The target is a DUF3791 domain-containing protein from Bacteroidota.

Target sequence: MEREQVGRIRYMVALISEFAKLYGLAPGRAYLYLKRFGGMDYVEEHYEVLHTLSFAEVLSDLSVICQRHGGFLMYDGYAALPRF

Starting nanobody, numbered sequentially along the chain: EVQLVESGGGLVQPGGSLRLSCAASGFTFSSYVMAWFRQAPGKEREFVAESDNGVAYVYGASVVGRFTMSRDDSKNTVYLQMNSLRAEDTAVYYCAAQRDDSYDDDWEYWGQGTLVTVSS

Here is the predicted structure of the unmutated complex.
Amino acid sequence: MEREQVGRIRYMVALISEFAKLYGLAPGRAYLYLKRFGGMDYVEEHYEVLHTLSFAEVLSDLSVICQRHGGFLMYDGYAALPRF
Amino acid sequence: EVQLVESGGGLVQPGGSLRLSCAASGFTFSSYVMAWFRQAPGKEREFVAESDNGVAYVYGASVVGRFTMSRDDSKNTVYLQMNSLRAEDTAVYYCAAQRDDSYDDDWEYWGQGTLVTVSS
């Protein structure tokens, strides 16, 4: 596997893990949410810029992108808040 | 031997409310993500809501703020509280289940559906 492809895969895995941690989800649920609501496509398409930004900035973008694609992650009827 | 049985559908006026139930059997309930889908005549099936872990819920844009999903592990049952119903909410509502450790977006089990009709 080429070094650049390994770097992309590692970045995407780390980003899914950070999203899961932020929202209190199992990694598989975070991945499926991001995949279903356009988040994974966004990361793949814009990797060259995104991997140079902080995770905080990218996670915020992902949340907005997923909502625009019709996915609303909620806790007891309220919009999800970061868990830290 | 797995069964998902929806109930609670019916005829209701716009602005009204209904509560759907889905009783599950034949699998370890706590190991499954539960979801609601709906399908109106002549339209593609639409995601409505899912309960990822009993605390986190995902809603579709067309229902967020109006529908609330909940889960009762003691009864192996999920619910969908539908408020402020509109004519466009008319559909057959389906319960679905998928293992919580799945990385595929294919739902493993489906109920037979319960009809909700919103009409003045």
């Amino acid at each position: 596997m080429e070094r650049e492809q390994v770097g992309r895969i590692r970045y995407m895995v780390a980003l899914i893990s950070e999203f899961a941690k932020l929202y209190g989800l199992a990694p598989g649920r975070a991945y499926l949410y991001l995949k279903r609501f356009g988040g994974m496509d966004y990361v793949e398409e814009h990797y060259e810029v995104l991997h140079t930004l902080s995770f905080a900035e990218v996670l915020s973008d992902l949340s907005v992108i997923c909502q625009r694609h019709g996915g609303f992650l909620m806790y007891d009827g309220y919009a999800a808040l970061p868990r830290f | 031997e797995v069964q998902l049985v929806e109930s609670g559908g019916g005829l209701v006026q716009p602005g009204g409310s209904l509560r759907l139930s889905c009783a599950a059997s034949g699998f370890t309930f706590s190991s499954y993500v539960m979801a609601w889908f709906r399908q109106a005549p002549g339209k593609e099936r639409e995601f409505v809501a899912e309960s990822d872990n009993g605390v986190a819920y995902v809603y579709g844009a067309s229902v967020v703020g109006r529908f609330t999903m909940s889960r009762d592990d003691s009864k192996n049952t999920v619910y969908l509280q539908m408020n402020s119903l509109r004519a466009e909410d008319t559909a057959v509502y389906y319960c679905a289940a998928q293992r919580d450790d799945s990385y595929d977006d294919d739902w493993e089990y489906w109920g037979q559906g319960t009809l909700v009709t919103v009409s003045s």

All structures and binding outcomes described here are computed predictions, not measurements.

The first step is V58Y, at a CDR2 valine that rests against the target's Y33, F37 and L73. If we introduce it, should we expect the binder to improve?

Prediction: No, expect a large decline. The variant cannot be placed on the target with confidence. A likely reason is that these hydrophobic residues fit closely around valine and leave no room for a tyrosine ring.

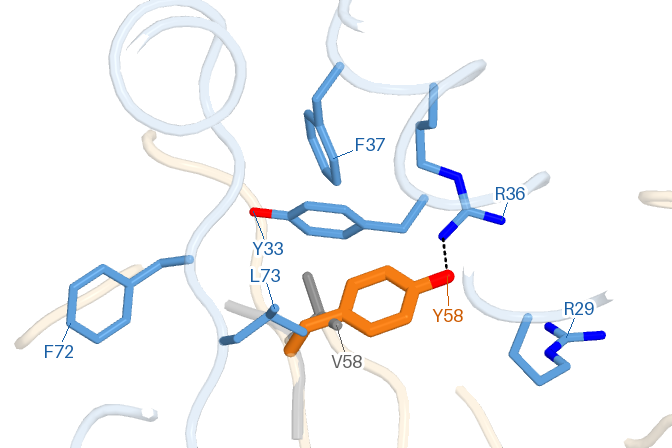
V58Y beside target Y33, F37 and L73, with the old side chain gray, the new one orange and target residues blue. Here and below, any dashes link polar atoms that lie close in one sampled model; a bond that most other predictions lack is treated as absent in the text.

In CDR3, the binder's D105 only grazes target L32 and R36. Should D105E be considered a downgrade from the current lead, still the starting design?

Prediction: No, an expected upgrade, and D105E is carried forward. E105 lies against target K35, plausibly because the longer acidic side chain reaches the lysine more easily. Target R36 gains contact with binder F47 and loses its salt bridge to binder E50.

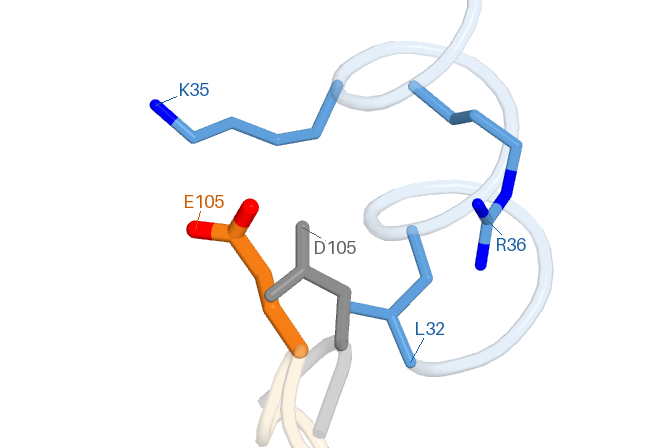
D105E with target L32, K35 and R36.

The binder's Y57, in CDR2, shares a backbone hydrogen bond with target M74. Does Y57D show enhanced affinity over the current lead?

Prediction: No, predicted affinity is comparable, so tyrosine stays. The bond survives, as it needs no particular side chain. Binder V64 gains contact with target M74, while binder D52 loses its salt bridge to target R29 and binder V55 its contact with target Y75.

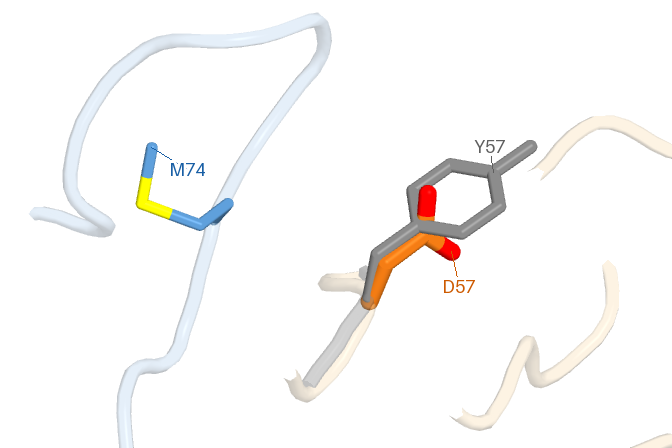
Y57D with target M74.

The ring of binder Y103, in CDR3, covers P27, G28 and Y31 on a target helix. How should Y103L be ranked against the current lead?

Prediction: Below it in modelled binding. Leucine keeps only the contact with target G28, suggesting that it cannot span the patch as a broad ring does. Shifts elsewhere, including a restored salt bridge from binder E50 to target R36, do not make up the loss.

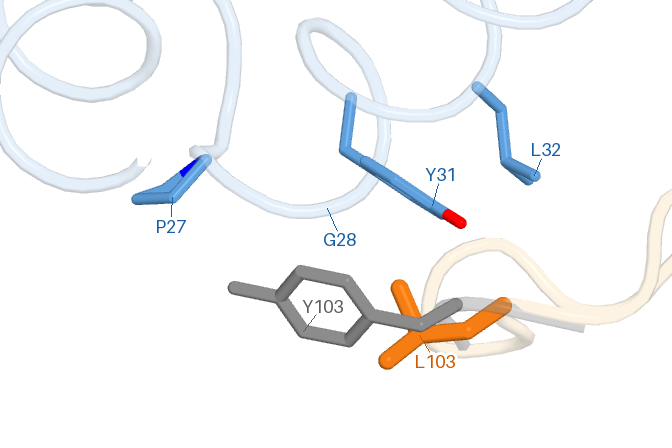
Y103L with target P27, G28, Y31 and L32.

V33F replaces a CDR1 valine that sits against target R29. What is the verdict: tighter, looser or the same binding?

Prediction: Much looser binding is expected, and no reliable bound arrangement emerges. The large ring may crowd target R29, which also meets the binder's E50 and Q98.

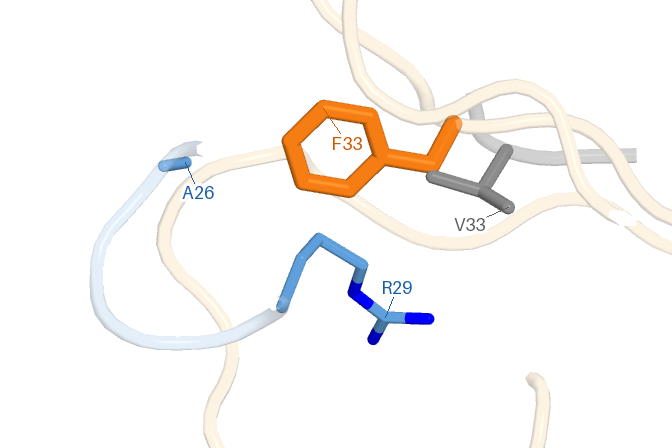
V33F with target A26 and R29.

In the current lead, binder V58 touches target Y33 and F37, and binder Y103 touches target P27, G28 and Y31. If we introduce V58L and Y103G together, should we expect an improvement?

Prediction: No, expect a steep decline, with the binder's position too uncertain to read contacts. Glycine removes the ring altogether, and leucine may fit poorly in valine's space, but the two effects cannot be separated.

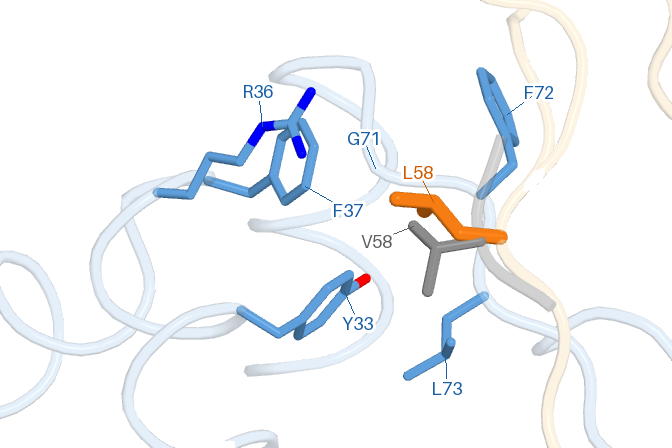
V58L with target Y33, F37 and L73.

Two CDR2 neighbours change next: A56, which touches target Y75, and Y57, whose backbone bonds to target M74. Is the variant with A56I and Y57K a downgrade from the current lead?

Prediction: No, a computed upgrade, and both changes join D105E. I56 reaches target L25 and L73 as well as Y75, and K57 keeps the backbone bond. Binder V64 gains contact with target M74, while binder D52 loses its hold on target R29. Fuller coverage of a hydrophobic patch is a plausible reason, though neither change is tested alone.

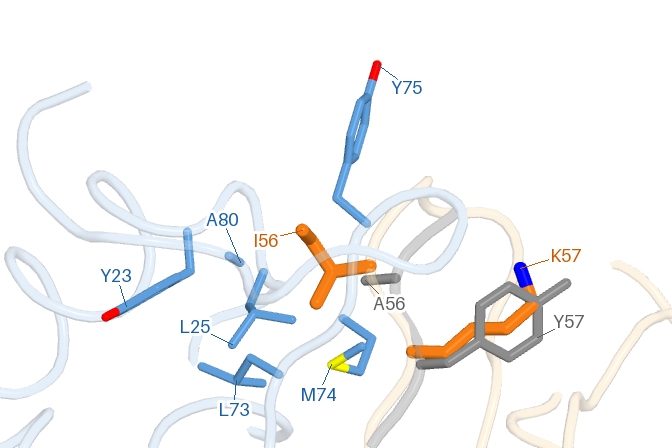
A56I and Y57K with target L25, L73, M74 and Y75.

Binder I56 now nestles among target L25, L73 and Y75, while S102 in CDR3 skims target G28, R29 and L32. Does I56M with S102T enhance affinity over the current lead?

Prediction: No, modelled affinity is comparable, and neither is kept. Methionine adds contacts with target M74 and A80, and T102 remains peripheral. Touching more of this patch apparently need not improve binding.

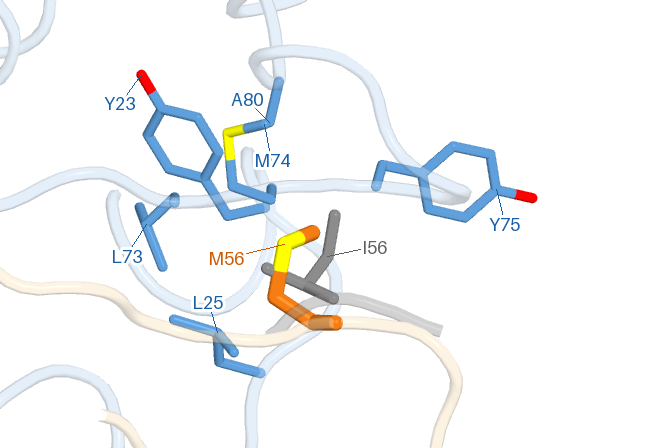
I56M with target L25, L73, M74, Y75 and A80.

I56V trims a carbon from the same binder side chain, which meets target L25, L73 and Y75. Where should it rank against the current lead?

Prediction: Level in predicted binding, so isoleucine stays. Valine reaches the same residues, which suggests that a smaller branched hydrophobic side chain is enough.

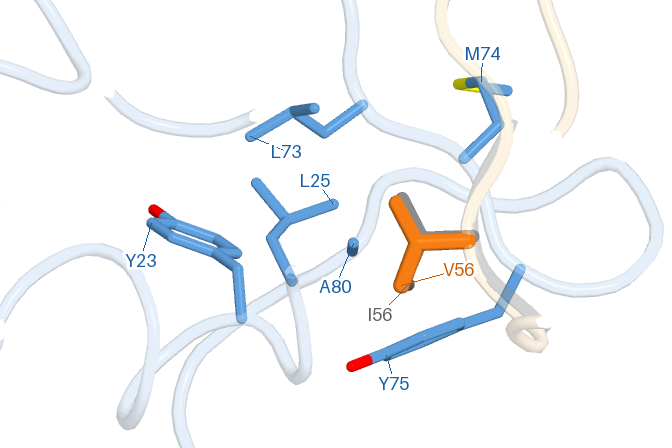
I56V with target L25, L73 and Y75.

In CDR2, V55 leans on target Y75, and I56 on target L25, L73 and Y75. Is binding tighter, looser or the same with V55D and I56L?

Prediction: About the same binding is expected, and the current lead stands. D55 still touches target Y75, while L56 adds target Y23 and M74. Position 55 seems to accept a charge, perhaps because it is partly exposed to water.

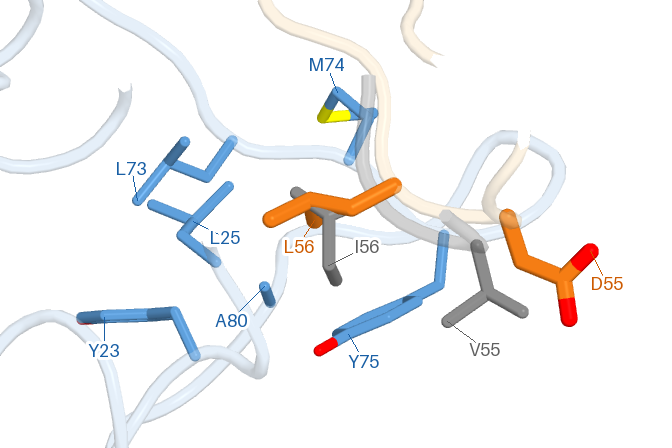
V55D and I56L with target Y23, L25, L73, M74 and Y75.

The binder's E50, in CDR2, forms a salt bridge with target R29, and its I56 contacts target L25, L73 and Y75. Should we expect E50Q with I56L to improve the binder?

Prediction: No, expect a large decline. Q50 only brushes target R29 and R36, while L56 keeps the hydrophobic contacts. Binder D52 regains a salt bridge to target R29, but binder F47 loses target R36 and binder A61 loses target G70, backbone bond included. Since I56L is tolerated in the previous step, the missing charge at position 50 is the likelier cause, although E50Q is not tested alone.

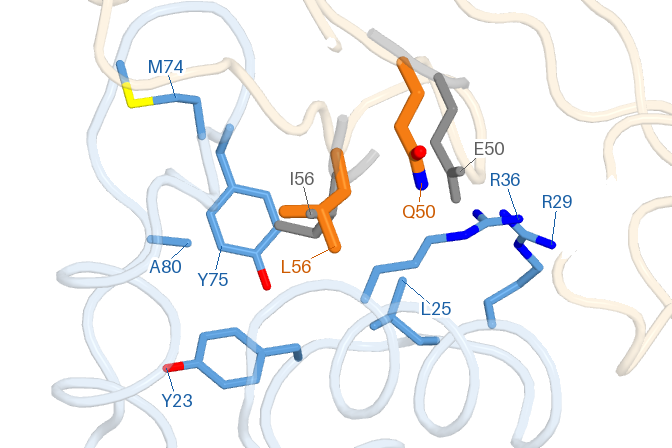
E50Q and I56L with target L25, R29, R36 and Y75.

Binder V55 rests on target Y75, and D104 in CDR3 has only slight contact with target L32. Should V55T with D104E count as a downgrade?

Prediction: No, essentially a lateral move in computed binding, and it is not adopted. Both new residues keep the old contacts, consistent with conservative changes at the edge of the interface.

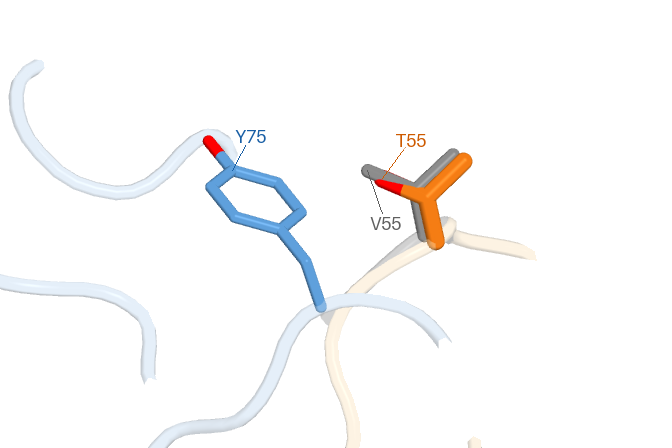
V55T with target Y75.

This step pairs I56L, where the binder meets target L25, L73 and Y75, with S102T, where it lightly touches target G28, R29 and L32. Is affinity enhanced over the current lead?

Prediction: No, expected affinity is comparable, and the pair is dropped. L56 adds target M74, and T102 stays at the margin. Position 56 again appears to accept several aliphatic shapes.

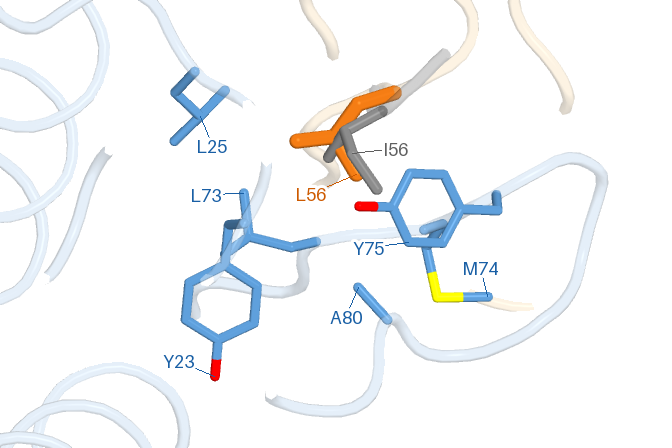
I56L with target L25, L73, M74 and Y75.

The binder's S31, in CDR1, has no lasting contact with the target, whereas its I56 lies against target L25, L73 and Y75. How should S31D with I56L rank against the current lead?

Prediction: Level in modelled binding, so nothing is carried forward. L56 adds target Y23 and M74. D31 finds no stable partner, which probably leaves its charge with little to contribute.

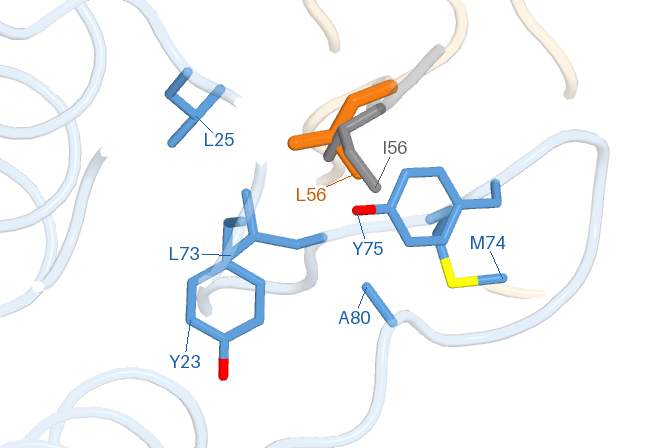
I56L with target Y23, L25, L73, M74 and Y75.

In the current lead's CDR2, D52 only grazes target R29, and G54 makes no consistent contact. What is the verdict on D52S with G54K: tighter, looser or the same?

Prediction: Tighter binding is predicted, and both changes are kept. S52 has no regular partner, K54 brushes target G24 and A26, and binder I56 gains target Y23. These modest shifts do not clearly explain the gain, and neither change can be credited alone.

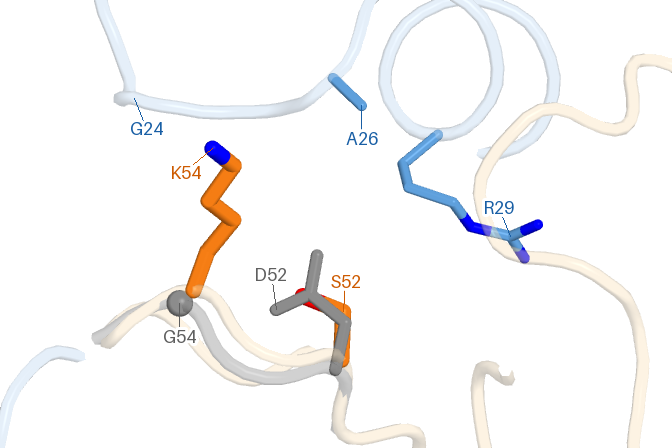
D52S and G54K with target G24, A26 and R29.

Binder V55 now just skims target M74 and Y75, and binder V58 sits against target Y33. If we introduce V55A and V58T, should we expect an improvement?

Prediction: No, expect a large decline. A55 touches target Y75 and T58 touches target Y33 and F37, so lost contacts do not explain it. Threonine resembles valine in shape, but burying its hydroxyl among aromatic rings may be costly. V55A could also contribute.

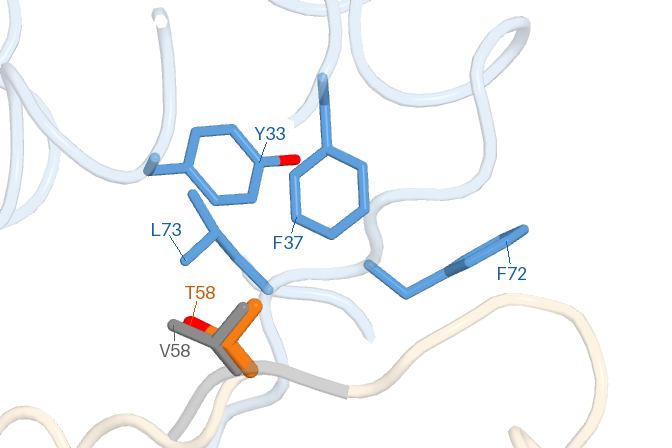
V58T with target Y33, F37, F72 and L73.

The binder's Y59, in CDR2, bonds through its backbone to target F72 and lies against target M74, while its V55 lightly touches target M74 and Y75. Should V55Y with Y59Q be considered a downgrade?

Prediction: Yes, a large predicted downgrade. Q59 keeps the backbone bond, but both it and binder V64 lose target M74. Y55 merely grazes target G24, and binder V58 gains target F37 and L73. Uncovering the methionine is a plausible cause, though the bulk added at position 55 may matter too.

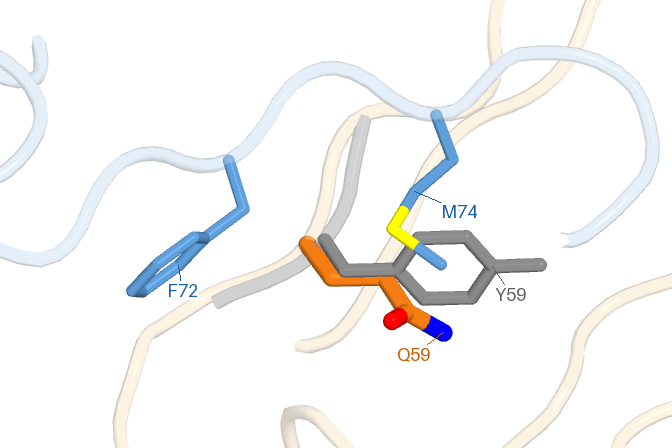
Y59Q with target F72 and M74.

The best design overall carries D52S, G54K, A56I, Y57K and D105E. It is predicted to bind far better than the start, with a confidently modelled interface.

Final sequence: EVQLVESGGGLVQPGGSLRLSCAASGFTFSSYVMAWFRQAPGKEREFVAESSNKVIKVYGASVVGRFTMSRDDSKNTVYLQMNSLRAEDTAVYYCAAQRDDSYDEDWEYWGQGTLVTVSS

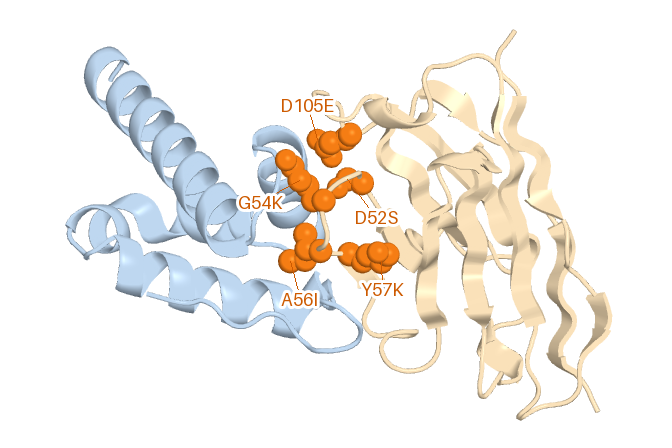
The whole final complex, with the target pale blue, the binder pale orange and side chains that differ from the start as orange spheres.

What does this target want from a binder?

The predictions favor backbone hydrogen bonds from binder positions 57, 59 and 61 to target M74, F72 and G70, surrounded by hydrophobic contacts. Position 57 keeps its bond with tyrosine, aspartate or lysine. Position 56 suits an aliphatic side chain against target L25, L73 and Y75, with isoleucine, valine, leucine and methionine designs faring alike. Position 58 appears much stricter, favoring valine beside target Y33, while binder Y59 and V64 cover target M74.

Along the target's helical surface, the predictions favor a compact V33, an acidic E50 and a hydrogen-bonding Q98 from the binder around target R29. They also favor the binder's aromatic Y103 over target P27, G28 and Y31, and its E105 beside target K35. The binder's framework F37 and F47 lie against target R36.

They disfavor bulky rings at binder positions 33 and 58, and removing the ring at 103. Paired changes also warn, less directly, against neutralizing E50, making position 58 polar or replacing Y59. Positions 31, 102 and 104 tolerate the changes tried, but show no predicted benefit.